Minibinder design against a Thermoproteus coat protein domain-containing target

The target is the Sulfolobus virus coat protein C-terminal domain-containing protein from an unclassified Thermoproteus.

Target sequence (possibly a single domain of the protein): MPKRKAPDNLVGETISRILDRCGVAGPMRATYHGFGRKIWSIAQKHGDQSSINDAIAQYQTHYGANPEILKIITESLLKLNYT

Starting minibinder, 72 residues: SLERLFRRYMAEFERLAELVEGSGDPAIEKIIRIYRFHARDPDFIKFAVRDLGEEAVQILLEVLRRLRAAAQ

Computed backbone of the complex, before any changes:
């Protein structure tokens, strides 16, 4: 039997909930959703830490994303994938 | 559809970015750099609309408004 995956809309809802709590508004909301979806894809493919670290560095350096928000999103989505 | 509308606004983004690139305004250059990466990622377009719905369109309209102001 294939392993059960978390519903796709729960991923987006998790990201939006974090952004609301962190007070993120405007154009960066779409950017953080892009990040979260990248992390989710990595996690679904056996999520090695090196790939996660590269995504964090990319978004921090190239997109000006807040590294604390990137960490919160990462931790929440890895937890979601684990359960 | 929102996805088709979003794609249409992303295409307008590319046109405006070409017009105002090099303006010297750091906020504009940052938006152009960020959203060019997004415009060239078909997964971003799909997931922005899926995750944000109408908010995705509102966000992109705000980006376009900023670029249009810089072009004046």
């Amino acid at each position: 039997m294939p392993k059960r995956k978390a519903p796709d809309n729960l991923v987006g809802e998790t990201i939006s909930r974090i952004l609301d709590r962190c007070g993120v508004a405007g154009p960066m909301r779409a950017t953080y959703h892009g990040f979260g979806r990248k992390i989710w894809s990595i996690a679904q493919k056996h999520g090695d830490q090196s790939s996660i670290n590269d995504a964090i560095a990319q978004y921090q350096t190239h997109y000006g994303a807040n590294p604390e928000i990137l960490k919160i999103i990462t931790e929440s989505l890895l937890k979601l994938n684990y359960t | 559809s929102l996805e088709r509308l979003f794609r249409r606004y992303m295409a307008e983004f590319e046109r405006l970015a070409e017009l105002v690139e090099g303006s010297g305004d750091p906020a504009i250059e940052k938006i152009i750099r960020i959203y060019r990466f997004h415009a060239r990622d078909p997964d971003f377009i799909k997931f922005a609309v899926r995750d944000l719905g109408e908010e995705a369109v509102q966000i992109l309209l705000e980006v376009l408004r900023r670029l249009r102001a810089a072009a004046q």

All structures and binding outcomes here are computed predictions, and none comes from an experiment.

1. The sequence containing binder mutations I31L, F37H and L61R is predicted to bind the target more tightly than the starting design. L31 reaches target P27, whereas I31 has no lasting contact. H37 lies against target Y63 as the phenylalanine does, and position 61 stays out of the interface. Leucine's branching may suit the nonpolar proline ring better, though the gain cannot be assigned to one mutation. This variant becomes the parent, the design on which further mutations are made.

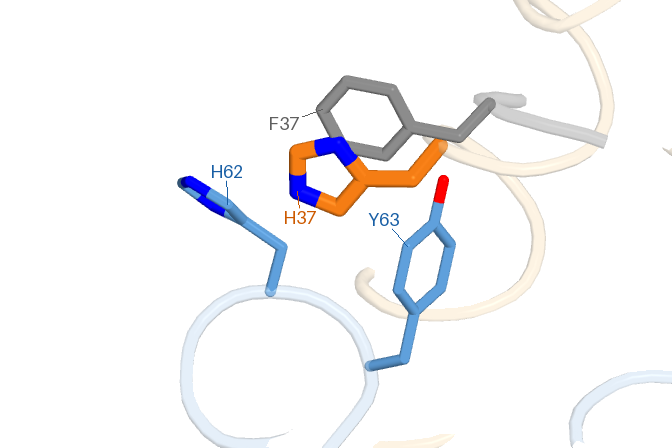
Binder mutation F37H beside target H62 and Y63, with the old side chain gray, the new one orange and target residues blue. Each close-up shows one of several predicted models, with close polar atoms joined by dashes; some don't hold up in repeat predictions, and the text doesn't count them.

2. On this prediction, I34M, Y35F and R50W would make binding much weaker. In the parent, I34 rests on target Y63, Y35 hydrogen-bonds to the backbone of target P27, and R50 forms a salt bridge with target D8 while lying near the like-charged target R37. The variant cannot be placed reliably on the target. Removing the tyrosine hydroxyl and the arginine charge could both cost polar contacts, but their effects are not separated. The parent is kept.

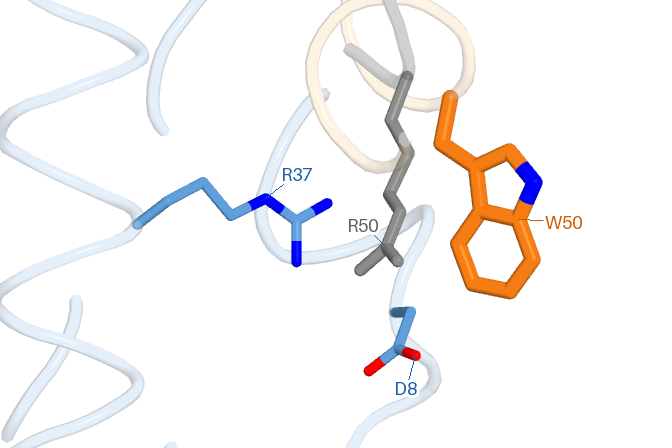
R50W on the binder, with target D8 and R37.

3. If M10F, L31V and R65E are applied to the binder, binding is expected to drop sharply. The shorter V31 loses the contact that L31 makes with target P27, which fits the idea that this position needs leucine's reach. Binder positions 10 and 65 make no persistent contact before or after, although either could affect the binder's own fold. None of these mutations is retained.

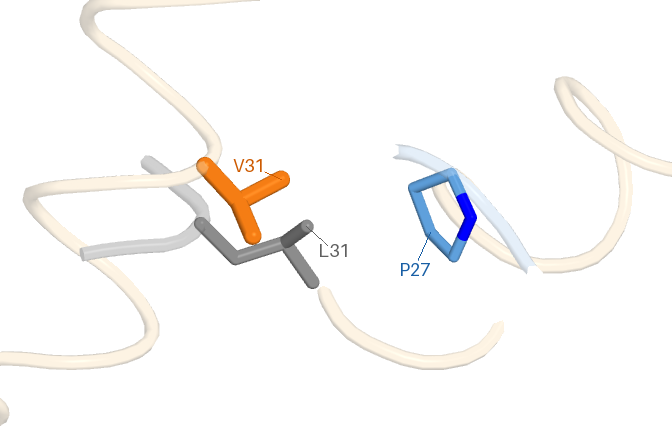
L31V on the binder, next to target P27.

4. Computed for L19R, F47D and L67F: tighter binding to the target. Only position 47 is in regular contact, lying against target R37 as either residue. An acid plausibly suits this positive neighbor, although no salt bridge is modelled between them. Elsewhere, binder D41 gains a salt bridge with target K38 and binder I59 meets target G26, while binder R50 and R66 stop packing against target D8 and P27, respectively. All three mutations pass into the new parent, their individual effects unresolved.

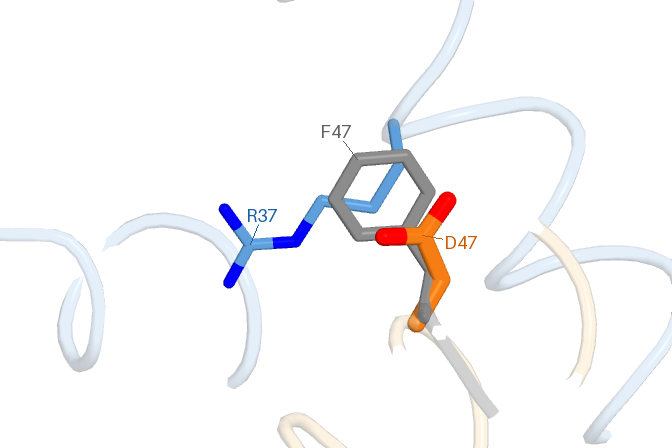
F47D on the binder, beside target R37.

5. The sequence containing H37S, L52F and E55Q is predicted to bind far more loosely, and its bound arrangement is uncertain. In the parent, H37 touches target Y63, L52 sits against target A30 and H33, and E55 pairs with target R29. Serine offers less packing surface, phenylalanine may crowd the leucine's site, and glutamine lacks the charge for a salt bridge. Any of these could contribute, and the parent stands.

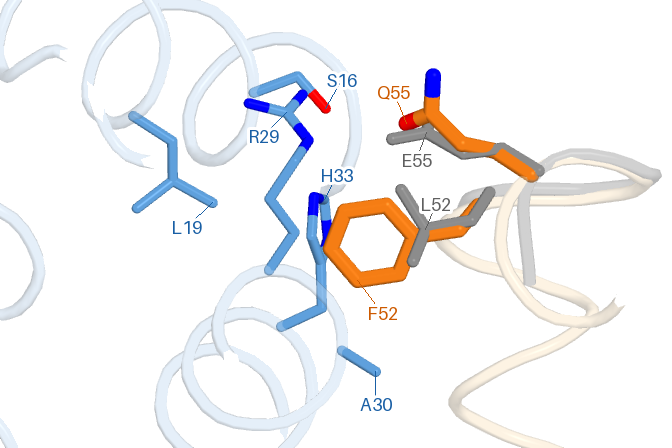
Binder L52F and E55Q overlaid on the parent's pose, near target R29, A30 and H33.

6. On this prediction, D41Y alone would make binding much weaker. D41 lies in a binder loop and forms a salt bridge with target K38. With tyrosine there, no dependable complex emerges. The likely cause is the lost charge pair, perhaps compounded by the bulk of the ring, and the parent keeps its aspartate.

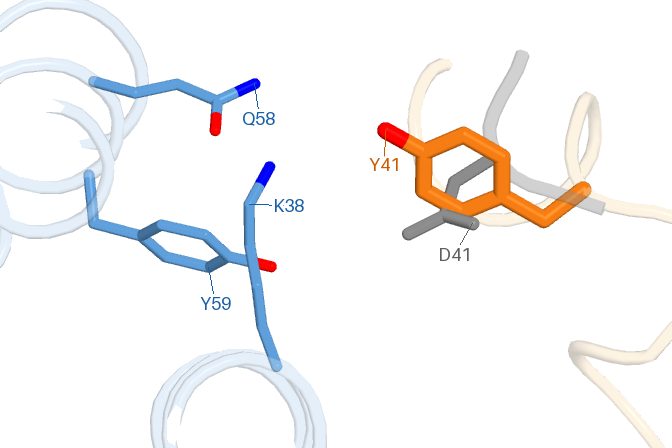
D41Y on the binder, with target K38, Q58 and Y59.

7. If K30F is applied to the binder, predicted binding goes up. K30, in helix 2, only grazes target Y63 and G64, whereas F30 settles against target M28. An aromatic ring is a good partner for methionine, which probably explains part of the gain. Binder R33 also gains hydrogen bonds to the backbone of target T61 and H62, and binder H38 gains one to target Y63. Target P27 loses its hydrogen bond from binder Y35 and its contact with binder V63. This variant becomes the parent.

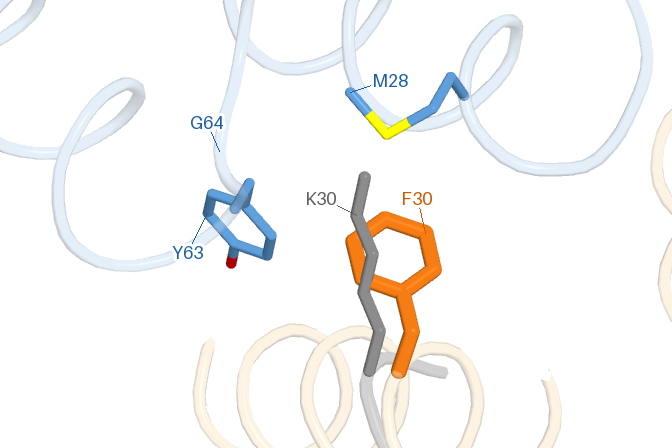
K30F on the binder, among target M28, Y63 and G64.

8. Computed for H38Q: much weaker binding to the target. Q38 still touches target T31 and Y63 and hydrogen-bonds to T31, but it lacks histidine's hydrogen bond to Y63. The bonds from binder R33 to the target backbone disappear too, as does the salt bridge from binder D41 to target K38. New contacts from binder I34 to target P27 and M28, and a restored bond from binder Y35 to P27, do not compensate. The histidine ring appears to support a wider polar network, and it is kept.

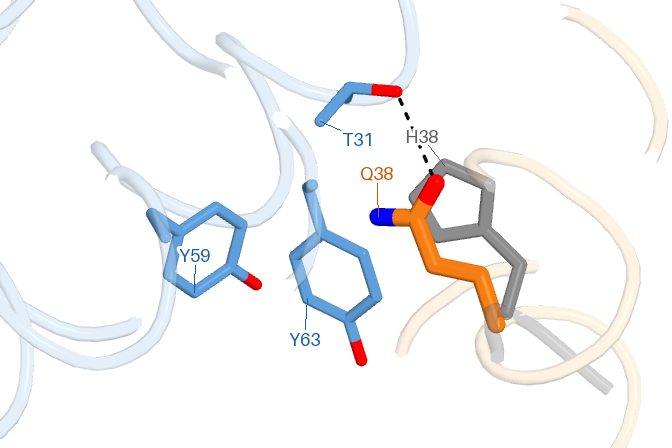
H38Q on the binder, with target T31, Y59 and Y63.

9. The sequence containing F30W, D51T and I59Y is modelled as binding far more loosely, with no well-defined position on the target. The parent's F30 contacts target M28, and its I59 covers target G26 and P27. Its D51 sits against target G12, hydrogen-bonds to target H33 and forms a salt bridge with target R37. Threonine removes that charge, and the two larger side chains may fit poorly. The parent is unchanged.

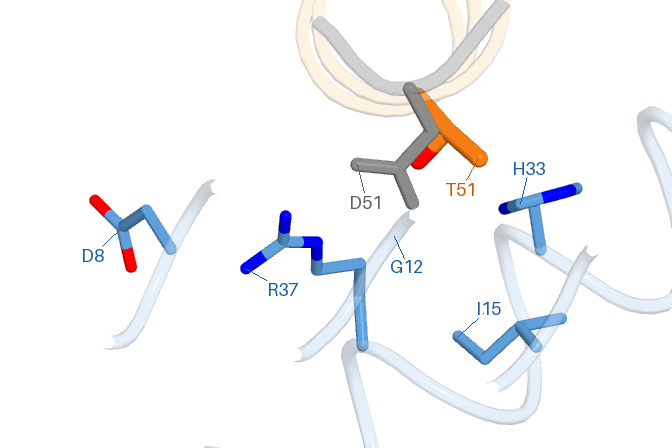
Binder D51T overlaid on the parent's pose, near target G12, H33 and R37.

10. On this prediction, A48E would make binding much weaker. A48, in binder helix 3, just brushes target A30, and the glutamate variant yields no trustworthy placement. A light contact need not mean spare room: a long, charged side chain may be crowded here, or shielded from water without a partner. Alanine stays.

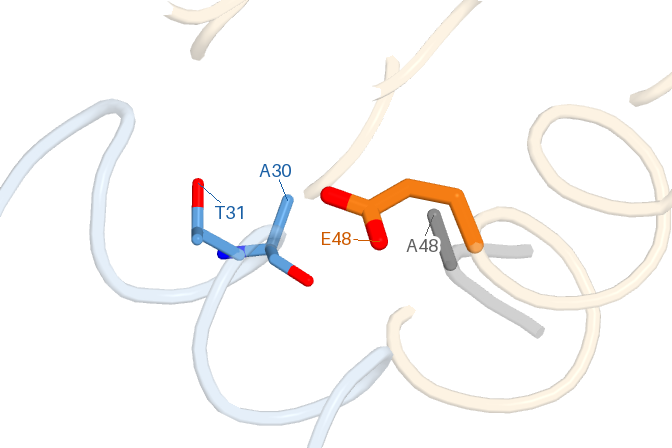
Binder A48E overlaid on the parent's pose, beside target A30 and T31.

11. If H38Y, D47N and A48F are applied to the binder, binding is expected to fall steeply. The new contacts are uncertain, so any explanation rests on the parent's. Tyrosine may be too long to copy H38's hydrogen bonds to target T31 and Y63, asparagine removes a negative charge beside target R37, and phenylalanine adds bulk near target A30. The variant is set aside.

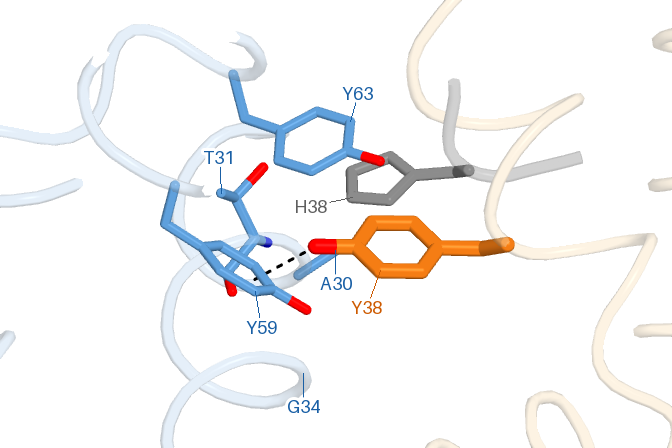
H38Y on the binder, with target A30, T31, Y59 and Y63.

12. Computed for D51E: much weaker binding to the target, with no reliable bound structure. Glutamate keeps the charge and adds only a methylene group, so negative charge alone is not enough at this position. Aspartate's shorter reach probably lets it engage target H33 and R37 together while fitting against target G12. D51 remains in the parent.

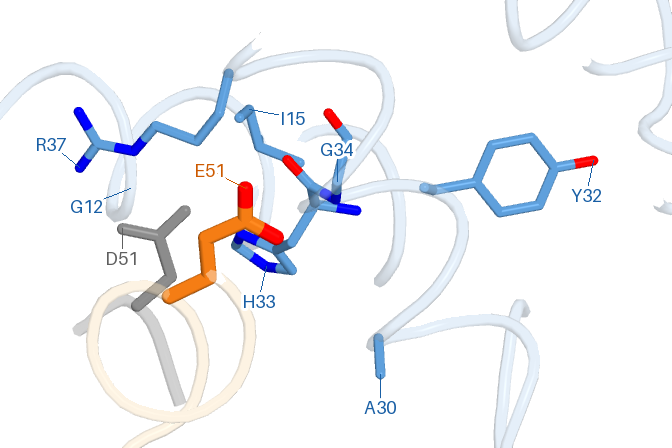
Binder D51E overlaid on the parent's pose, near target G12, H33 and R37.

13. The sequence containing I34V, Y35L and D51W is predicted to bind far more loosely, and how it would sit is unclear. Valine and leucine shrink the side chains that meet target Y63 and P27, respectively. Tryptophan puts a large neutral ring where D51 engages target H33 and R37. Variant 12 makes position 51 a likely cause, without clearing the other two. The parent is retained.

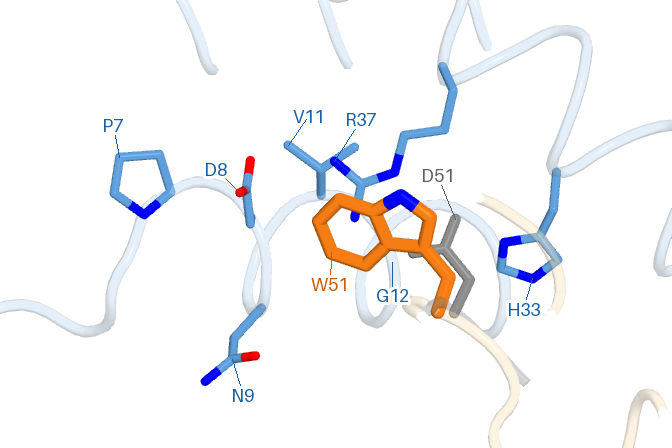
Binder D51W overlaid on the parent's pose, with target D8, G12, H33 and R37.

14. On this prediction, H38F would make binding much weaker, and it leaves the geometry of the complex unresolved. Phenylalanine preserves a flat ring but cannot make histidine's hydrogen bonds to target T31 and Y63. Together with H38Q, this suggests that the site needs both the compact ring and its polar nitrogens. H38 stays.

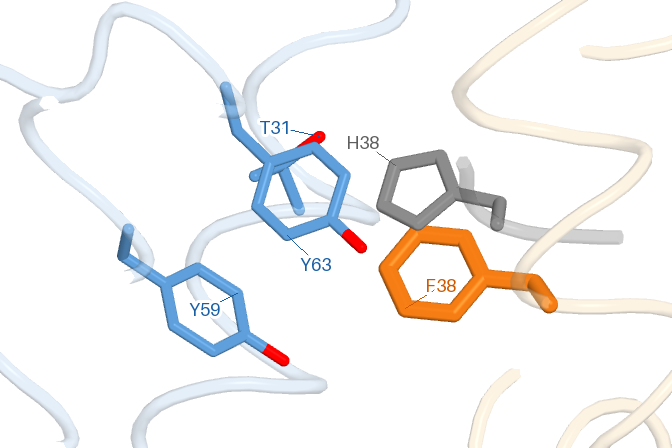
H38F on the binder, beside target T31, Y59 and Y63.

15. If H38Q, K46L and D51E are applied to the binder, predicted binding goes far down, with no convincing fit to the target. K46 has no stable target contact in the parent. H38Q, facing target T31 and Y63, and D51E, facing target H33 and R37, are each very costly alone, so the result says little about K46L. The parent carries on.

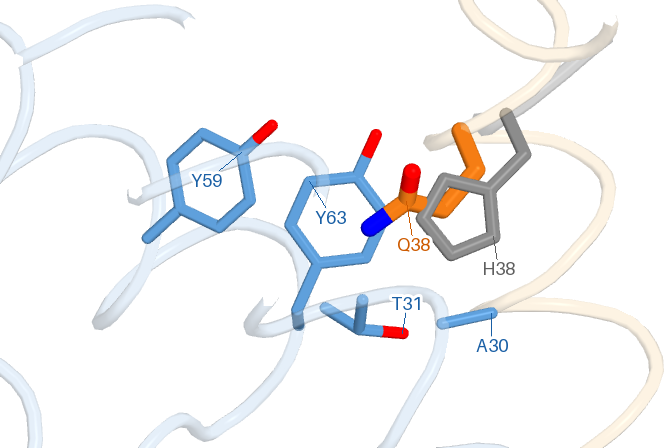
Binder H38Q overlaid on the parent's pose, near target A30, T31, Y59 and Y63.

16. Computed for M10F, F30K and D47H: much weaker binding to the target. K30 only skims target M28, Y63 and G64, and much of variant 7's rearrangement reverses. Binder R33 and H38 lose their hydrogen bonds to target T61 and Y63, respectively, while binder Y35 regains its bond, and V63 its contact, with target P27. H47 still touches target R37 but offers no negative charge, and F10 stays off the interface. This supports a role for F30 without isolating it, and the parent is kept.

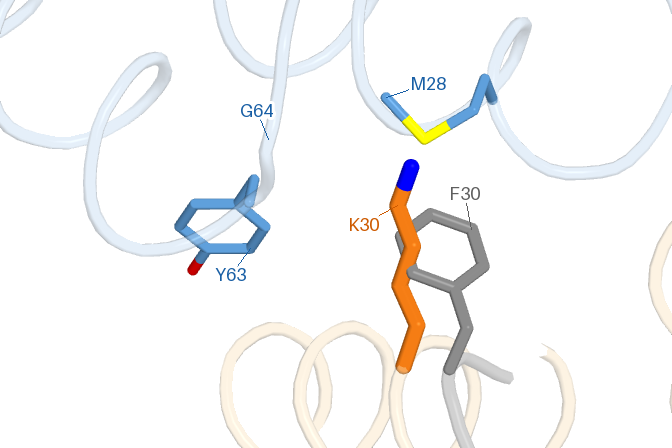
F30K on the binder, with target M28, Y63 and G64.

17. The sequence containing D41S, D47P and D51E is predicted to bind far more loosely and has no dependable placement. Serine gives up the charge that pairs with target K38, while proline removes the acid beside target R37 and may distort binder helix 3. D51E, already damaging alone, could be enough to explain the loss. These mutations are dropped.

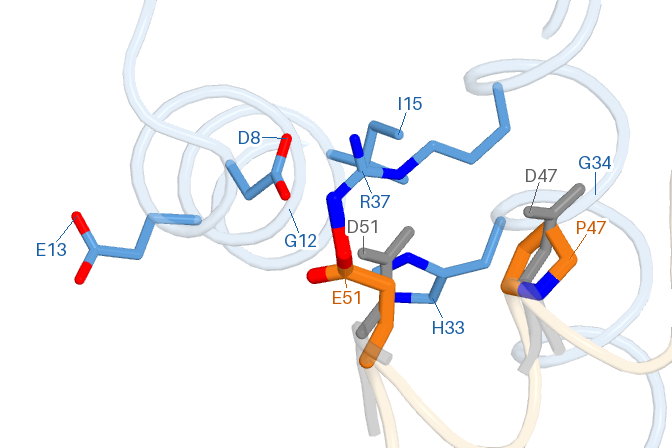
D51E and D47P on the binder, near target G12, H33 and R37.

The best design overall is variant 7, which is predicted to bind far more tightly than the starting design and has a confidently modelled interface. It carries L19R, K30F, I31L, F37H, F47D, L61R and L67F, of which only K30F is introduced by itself.

Final sequence: SLERLFRRYMAEFERLAERVEGSGDPAIEFLIRIYRHHARDPDFIKDAVRDLGEEAVQILREVLRRFRAAAQ

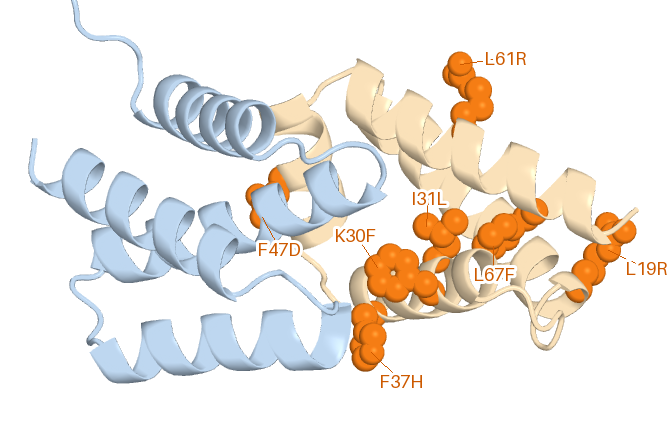
The whole final complex, with the target pale blue, the binder pale orange and side chains that differ from the start as orange spheres.

The predictions favor a binder that combines nonpolar packing around target P27 and M28 with closely fitted polar contacts. On binder helix 2, that means phenylalanine at 30 for target M28, L31 and Y35 for target P27, and I34 and H37 for target Y63. Histidine at 38 links target T31 and Y63, while binder R33 reaches the backbone of target T61 and H62. Binder F44 and L52 extend the packing over target A30, and binder I59 covers target G26 and P27.

The target's basic residues are best met by acids: binder D41 for target K38, binder D51 and nearby D47 for target R37, and binder E55 for target R29. Single mutations give the clearest support to binder F30, H38, D41, A48 and D51, while the other preferences rest on modelled contacts or grouped mutations. The predictions argue against lysine at 30, glutamine or phenylalanine at 38, tyrosine in place of the acid at 41, a long charged side chain in place of the small alanine at 48, and even the conservative step from aspartate to glutamate at 51.